# Interface substitutions in a minibinder against a Psychrobacter DUF523 protein

The starting design is an 83-residue minibinder that rests its fourth and fifth helices against a DUF523 domain-containing protein from Psychrobacter. All structures and binding effects here are computed, not measured.

Target sequence: MVANNAKEALLVSACLLGQRVRYDGGHAQLADNELLTQLRSKFTVIAICPEILGGLATPRPAAEIQQRGGGIEVVDCAGQSVSAAFIKGAEQASIIAQQQQVTRALLKSKSPSCGRGLIYDGSFTSQLCQGDGITVQHLQALGIEVYHEGEIGLLLDDN

Starting binder: GLEELERYYAEKVKRMSIEDLKAILRELAEKGDEEGLTALYTAAIKNSSNVFALLYVYAMNELPEFIEALSRAIAEARRRAEQ

This is the structural model for those sequences.
């Protein structure tokens, strides 16, 4: 008897699934419904929003990561530090990933929590720099591969 | 109040199955009982990160129509648990 019929678990930013959890109260739902259908066919999709996990409200002021001396700080556009909430959200996302045996995640690009490779530079002027969001850093430390919405083809073609 | 509800749910978090706790969460969300949701999540955060994570995953994936109320309750629960 074959004992393993479970689909691979995939962490997905909730906003990409149409949930209204972004800082402005909106979503970033994938425009192509066929992509979402294919993702759910191949994976057990586990929606997360690390900023909510960390205790931030929806809506909330936009935030960007700033480099500060020997470390980083997440600051919102009103000038307040939200680093603690981002870190708690990342820690909780890591717990979820371990509990659900996740090895891959599909996370929203450029987000100070979920961006991989490119994030806003902390000036609140729509300028990008190289870097990873707080949750991405935590998940990558666990060996989890992070993809953004422009890379869904890699997830779907990887049999 | 909330403190009394938190103690009530702390016992449930420690003793009930995750499936029973999910049923409680669904009922609270369906009733719009944000005070109850806050108390349940606060109790989970304080007593078991594993239970909190399981209830969070359940809610985000099975109860998305209540996400606004769930988000408010989780934010308040996080603040309360860190006091």
């Amino acid at each position: 008897m074959v004992a393993n019929n479970a689909k691979e678990a995939l962490l997905v930013s909730a906003c990409l699934l149409g949930q209204r959890v972004r800082y402005d109260g909106g979503h970033a739902q994938l425009a192509d419904n066929e992509l979402l259908t294919q993702l759910r066919s191949k994976f057990t999709v586990i929606a997360i929003c690390p900023e909510i996990l960390g205790g931030l409200a929806t809506p909330r002021p936009a935030a960007e990561i700033q480099q500060r001396g020997g470390g980083i700080e997440v600051v919102d556009c009103a000038g307040q530090s939200v680093s603690a909430a981002f870190i708690k959200g990342a820690e909780q996302a890591s717990i979820i990933a371990q509990q659900q045996q996740v090895t891959r995640a599909l996370l929203k690009s450029k987000s100070p929590s979920c961006g991989r490779g490119l994030i806003y530079d902390g000036s609140f002027t729509s300028q990008l720099c190289q870097g990873d969001g707080i949750t991405v850093q935590h998940l990558q430390a666990l060996g989890i591969e992070v993809y953004h919405e422009g890379e869904i083809g890699l997830l779907l073609d990887d049999n | 109040g909330l403190e009394e509800l938190e103690r009530y749910y702390a016992e449930k978090v420690k003793r009930m199955s995750i499936e029973d706790l999910k049923a409680i969460l669904r009922e609270l969300a369906e009733k719009g009982d944000e005070e109850g949701l806050t108390a349940l999540y606060t109790a989970a955060i304080k007593n078991s990160s594993n239970v909190f994570a399981l209830l969070y995953v359940y809610a985000m994936n099975e109860l998305p129509e209540f996400i606004e109320a769930l988000s408010r309750a989780i934010a308040e629960a996080r603040r309360r648990a860190e006091q």

On binder helix 4, Phe52, Tyr56 and Val57 cover a hydrophobic patch formed by target Ile46, Ile48, Leu53 and Ile96. On helix 5, Ser71 and Ile74 meet target Ile52, and Arg78 reaches the backbone of target Leu53. Each variant is built from and compared with the template, the best design up to that point.

## p.Tyr56Phe/p.Asn61Met/p.Pro64Asn

Binder Tyr56 lies against target Ile48, Leu53 and Ile96 and hydrogen-bonds to the Cys49 backbone. Binder Asn61 touches target Ile46 and bonds to the Ala47 backbone, while binder Pro64 has no consistent partner. The variant's predicted complex is much looser than the template's.

No reliable pose emerges. Losing two side chains that bond to target backbone may be responsible, though no substitution is tested alone.

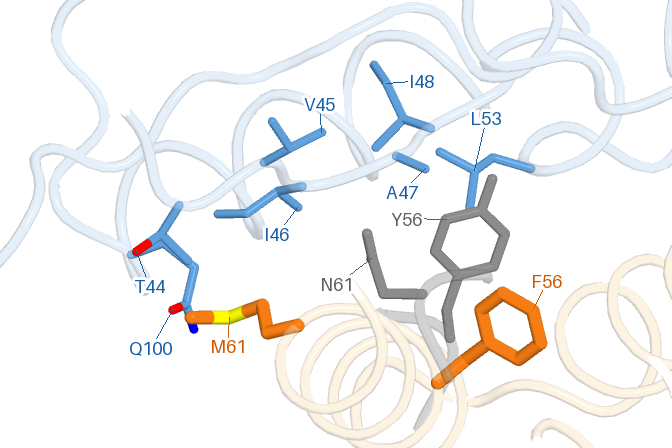
Binder p.Tyr56Phe/p.Asn61Met, with old side chains in gray and new in orange, beside target Ile46, Ala47, Ile48 and Leu53 in blue. In every panel, a dashed line is a polar contact in that particular model; the description keeps to bonds found in a majority of the models.

## p.Arg78Phe

Binder Arg78 hydrogen-bonds to the backbone of target Leu53 and rests on Gly55 and Lys88. The predicted outcome for target engagement is an improvement, and this variant becomes the template.

The ring contacts target Leu53, Gly55 and Lys88. In this setting, broad nonpolar packing apparently more than repays the lost hydrogen bond.

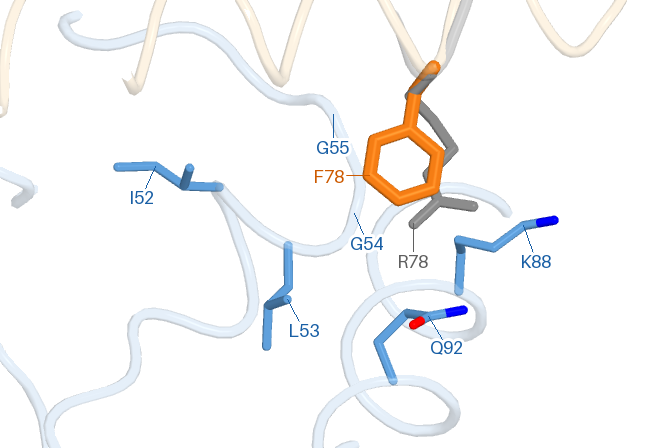
Binder p.Arg78Phe beside target Leu53, Gly55 and Lys88.

## p.Phe52Val/p.Leu54Thr/p.Ala75Met

Binder Phe52 covers target Leu53 and Gln92. Binder Leu54 only grazes target Gln99 and Gln100, as binder Ala75 does target Gly55 and Leu56. Predicted affinity falls relative to the template.

Binder Thr54 bonds to target Gln99 and Met75 reaches target Gly55 and Ala57, but Val52 loses target Leu53 and hardly reaches Gln92. Removing the ring may cost more than the additions return.

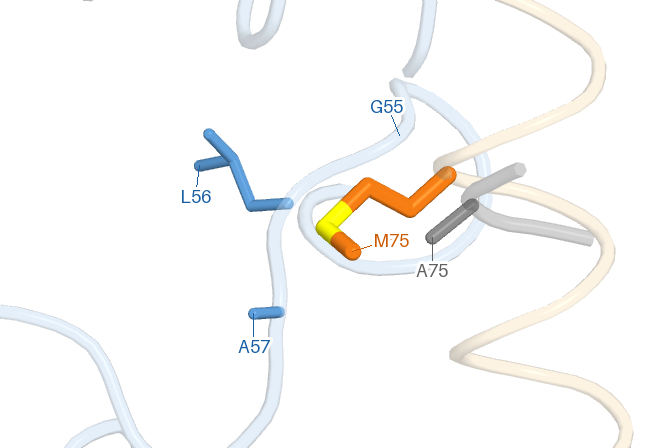
Binder p.Ala75Met beside target Gly55, Leu56 and Ala57.

## p.Ala53Gly/p.Tyr56His/p.Phe78Arg

On helix 4, Ala53 brushes target Ile95, Ile96 and Gln99, and Tyr56 occupies the hydrophobic patch. Binder Phe78 lies on target Leu53, Gly55 and Lys88. Per the model, the combination probably boosts affinity greatly, and it becomes the template.

Binder His56 keeps the bond to the target Cys49 backbone and nestles against Ile48, Cys49, Ile52 and Leu53. Binder Arg78 regains its hydrogen bond, and Ser49 now engages target Gln92 and Ile95. With arginine restored, only Gly53 and His56 distinguish this binder from the start. The smaller pair may let helix 4 seat more closely, but their separate contributions are unknown.

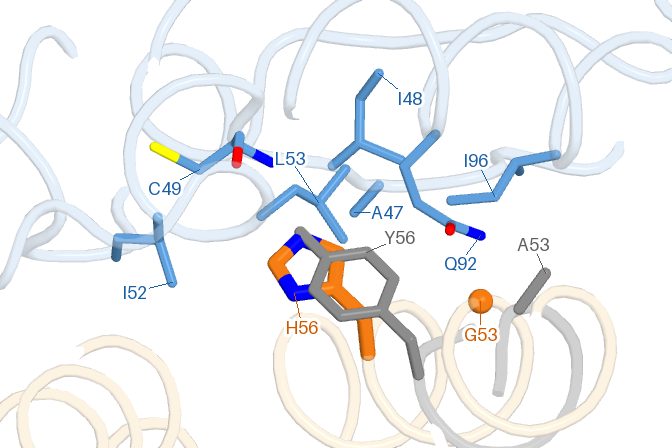
Binder p.Ala53Gly/p.Tyr56His among target Ile48, Cys49, Ile52, Leu53 and Ile96.

## p.Phe52Lys/p.Asn61Leu/p.Arg78Lys

Binder Phe52 and Arg78 both engage target Leu53, while binder Asn61 now only skims target Gln19, Val45 and Ala47. When these substitutions are modeled, the complex is strongly destabilized.

The binder's placement is uncertain. Putting a charge beside target Leu53 in place of the ring is one plausible cause.

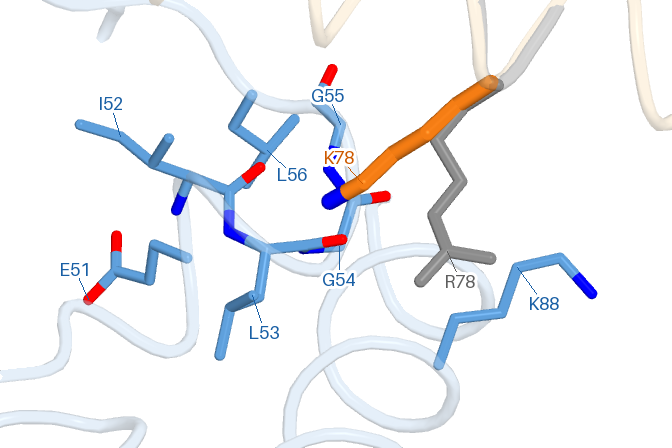
Binder p.Arg78Lys, laid onto the template's pose, near target Leu53, Gly55 and Lys88.

## p.Phe52Ile/p.Ile67Lys/p.Ala75Leu

Binder Phe52 contacts target Leu53 and Gln92. On helix 5, Ile67 meets target Gln19 and Val21, and Ala75 meets target Gly55. The resulting complex is expected to be far looser than the template's.

Without a dependable pose, the cause is open. Lost aromatic packing, charge near target Val21 and crowding at target Gly55 could each contribute.

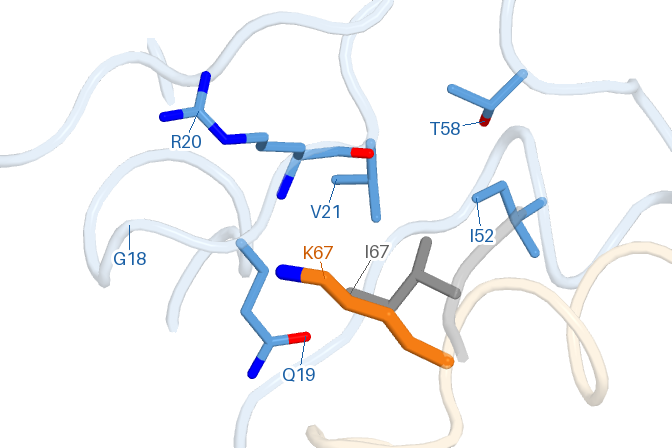
Binder p.Ile67Lys near target Gln19, Arg20 and Val21.

## p.Arg78Ile

Binder Arg78 bonds to the backbone of target Leu53 and runs along Gly54, Gly55 and Lys88. The computed outcome for engagement is a large loss.

Isoleucine keeps those three packing partners but cannot make the bond, and binder Ser49 disengages from target Gln92 and Ile95. Unlike phenylalanine earlier, it offers no compensating contact with target Leu53, which may explain the difference, although the template also differs.

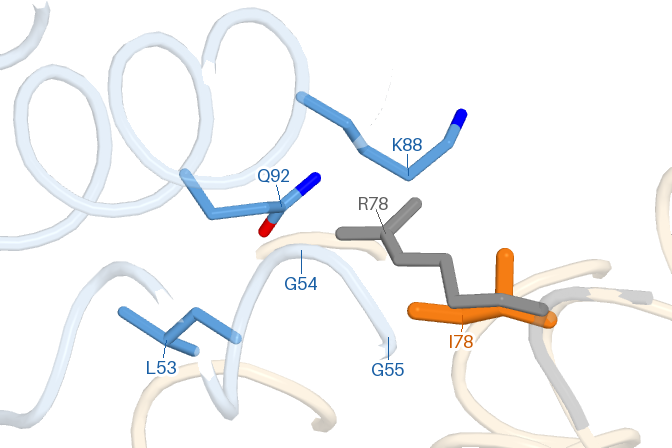
Binder p.Arg78Ile beside target Leu53, Gly54, Gly55 and Lys88.

## p.Pro64Leu

Binder Pro64, in the loop between the two interface helices, makes only glancing contact with target Gln19. For this variant, predicted affinity falls steeply.

Leucine settles against target Gln19, but binder Ile67 loses that contact and binder Met60 loses target Ala14. Proline restricts the backbone, so its value may lie in holding the helices in position.

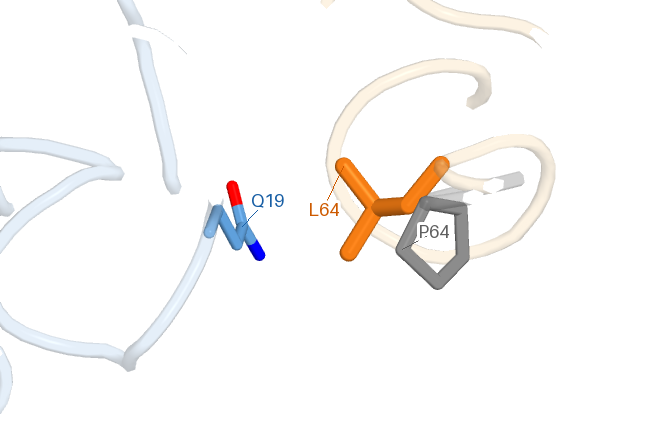
Binder p.Pro64Leu beside target Gln19.

## p.Asn61Tyr

Binder Asn61, late in helix 4, lightly touches target Gln19, Val45 and Ala47. Per the model, tyrosine here probably lowers affinity sharply.

No convincing pose results. The large ring may not fit beside the target strand, suggesting that light contact need not mean spare room.

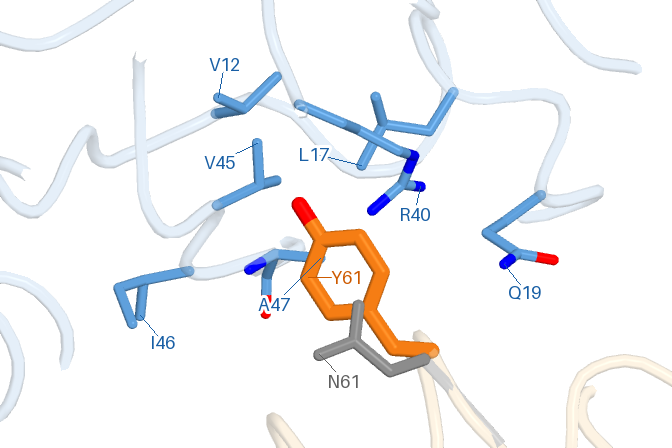
Binder p.Asn61Tyr, laid onto the template's pose, near target Gln19, Val45 and Ala47.

## p.Ser49Glu/p.Gly53Ala/p.His56Tyr

On helix 4, Ser49 bonds through its backbone to target Gln92 and touches Ile95. Binder Gly53 grazes target Gln92 and Ile96, and His56 contacts target Ile48, Cys49, Ile52 and Leu53. With these substitutions, the modeled complex is greatly destabilized.

Binder Glu49 bonds to target Gln92, while Tyr56 resumes its original contacts, without target Ile52. Binder Met60 loses target Ala14 and Val21. This fits a benefit from the smaller pair at 53 and 56, though the glutamate may share the blame.

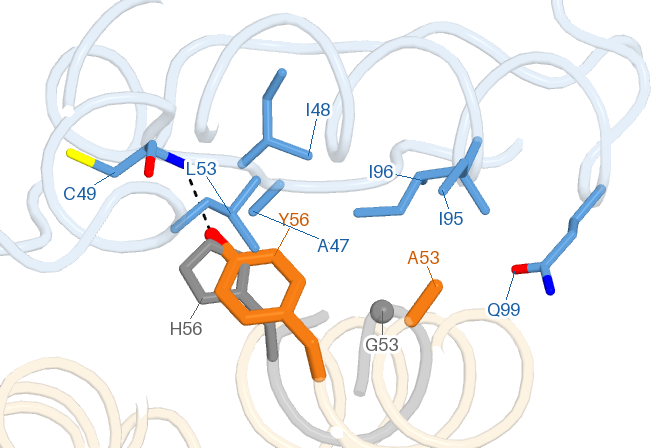
Binder p.Gly53Ala/p.His56Tyr among target Ile48, Cys49, Leu53 and Ile96.

## p.Ser49Asn/p.Pro64Glu/p.Arg78Phe

Binder Ser49 engages target Gln92 and Ile95, Pro64 brushes target Gln19, and Arg78 bonds to target Leu53. The predicted complex is much looser than the template's.

Binder Asn49 and Glu64 hydrogen-bond to target Gln92 and Gln19 respectively, and Phe78 again covers target Leu53. However, binder His56 loses its packing with target Cys49, and Met60 with target Ala14. Since Phe78 helps an earlier template and replacing Pro64 alone hurts, the loop change is a reasonable but unproven suspect.

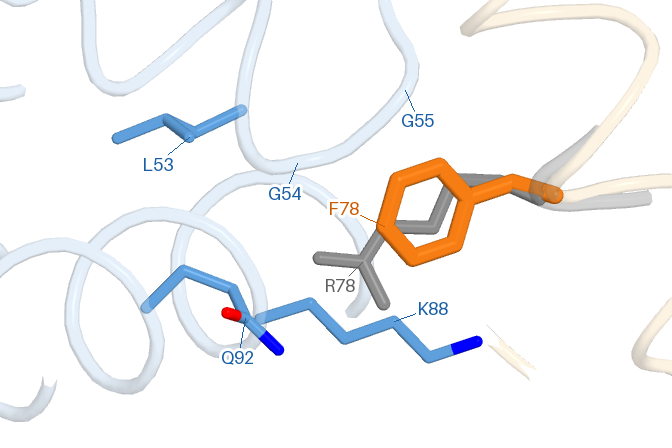
Binder p.Arg78Phe beside target Leu53, Gly54, Gly55 and Lys88.

## p.Ser49Asp/p.Asn61Asp/p.Ala75Ile

Binder Ser49 meets target Gln92 and Ile95, Asn61 skims the target strand, and Ala75 rests on target Gly55. The expected outcome for engagement is a heavy loss.

The model cannot place this binder with confidence. Partly buried carboxylates or a branched side chain crowding the target loop might be responsible.

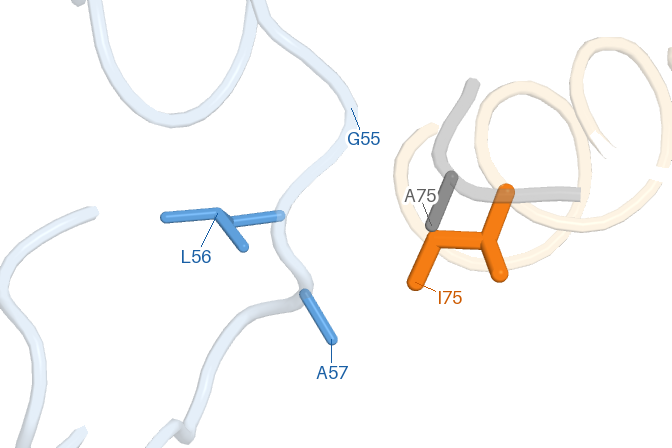
Binder p.Ala75Ile near target Gly55, Leu56 and Ala57.

## p.Ala75Thr

Binder Ala75 sits against the target loop at Gly55. With threonine, computed affinity falls relative to the template.

The new residue hydrogen-bonds to the backbone of target Gly55 and Ala57, so the contacts do not explain the loss. Burying a hydroxyl, or threonine's weaker preference for helices, may outweigh those bonds.

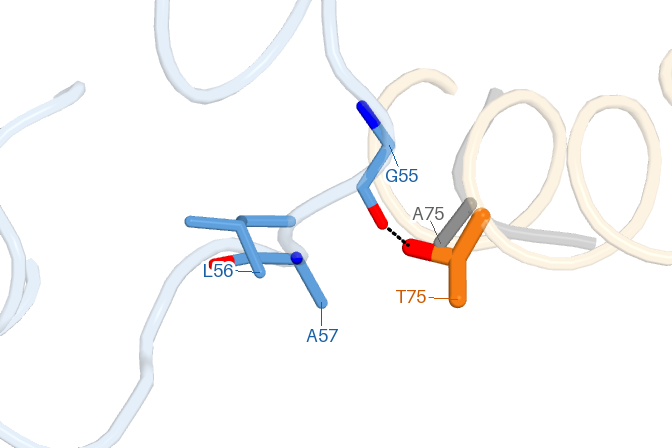
Binder p.Ala75Thr beside target Gly55, Leu56 and Ala57.

## p.Ser49Phe/p.Asn50Thr/p.Glu82Tyr

Binder Ser49 contacts target Gln92 and Ile95, Asn50 leans on target Gln99, and Glu82, on helix 5, forms a salt bridge with target Lys88. Per the model, this set probably lowers affinity substantially.

Binder Phe49 keeps the backbone bond but loses target Ile95, Thr50 has no lasting contact, and Tyr82 scarcely reaches target Lys88. Weakening these peripheral contacts together, including the charge pair, plausibly accounts for the result.

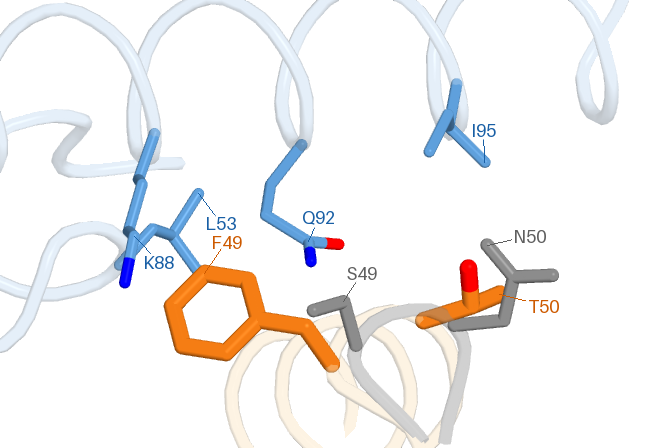
Binder p.Ser49Phe/p.Asn50Thr near target Gln92 and Ile95, with the template laid onto the variant's pose.

## p.Ser49Pro

Binder Ser49 touches target Ile95 and uses its backbone to bond to target Gln92. When proline is modeled, the complex is essentially unaffected, and the template stays.

The bond persists, presumably through the carbonyl, while the contact with target Ile95 disappears. That contact and the serine hydroxyl therefore seem dispensable.

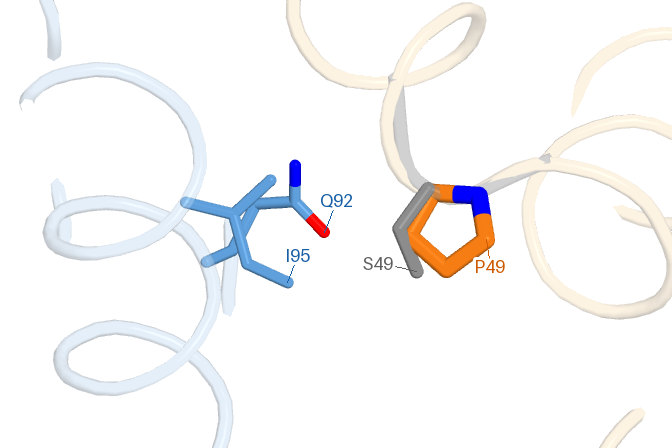
Binder p.Ser49Pro beside target Gln92 and Ile95.

## The final design: p.Ala53Gly/p.Tyr56His

The best design overall comes from the fourth variant. It retains two substitutions and is predicted to bind far better than the start.

Final binder: GLEELERYYAEKVKRMSIEDLKAILRELAEKGDEEGLTALYTAAIKNSSNVFGLLHVYAMNELPEFIEALSRAIAEARRRAEQ

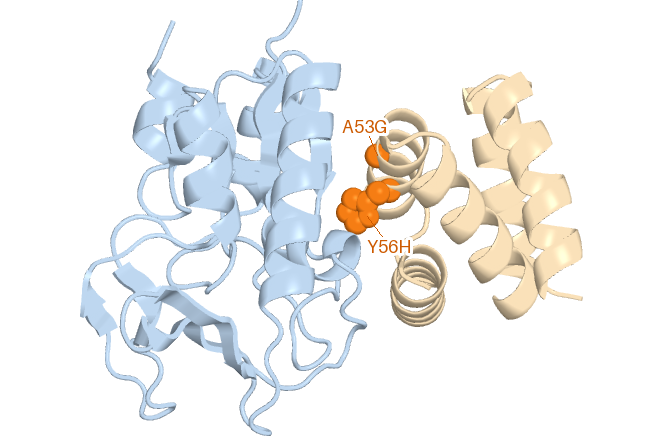
The final complex, with the target pale blue, the binder pale orange and p.Ala53Gly/p.Tyr56His as orange spheres.

## What the predictions favor

On binder helix 4, the predictions favor glycine at 53 paired with histidine at 56, a compact ring that packs among target Ile48, Ile52 and Leu53 while bonding to the Cys49 backbone. Binder Phe52, Val57 and Met60 supply the surrounding nonpolar surface. Position 49 accepts serine or proline.

On helix 5, the favored design has nonpolar Ile67 and Ile74, small Ser71 and Ala75 against the target loop, and Glu82 opposite target Lys88. Position 78 appears to need contact with target Leu53, through arginine's hydrogen bond or, in the starting background, phenylalanine's packing.

Single substitutions argue against tyrosine at binder position 61, leucine in place of the loop proline at 64, threonine at 75 and isoleucine at 78. Combined substitutions suggest, less firmly, keeping the ring at 52 and avoiding bulk at 75 or new charges within the interface. Added contacts alone are a poor guide to predicted affinity, and preserving the fit of both helices appears to matter more.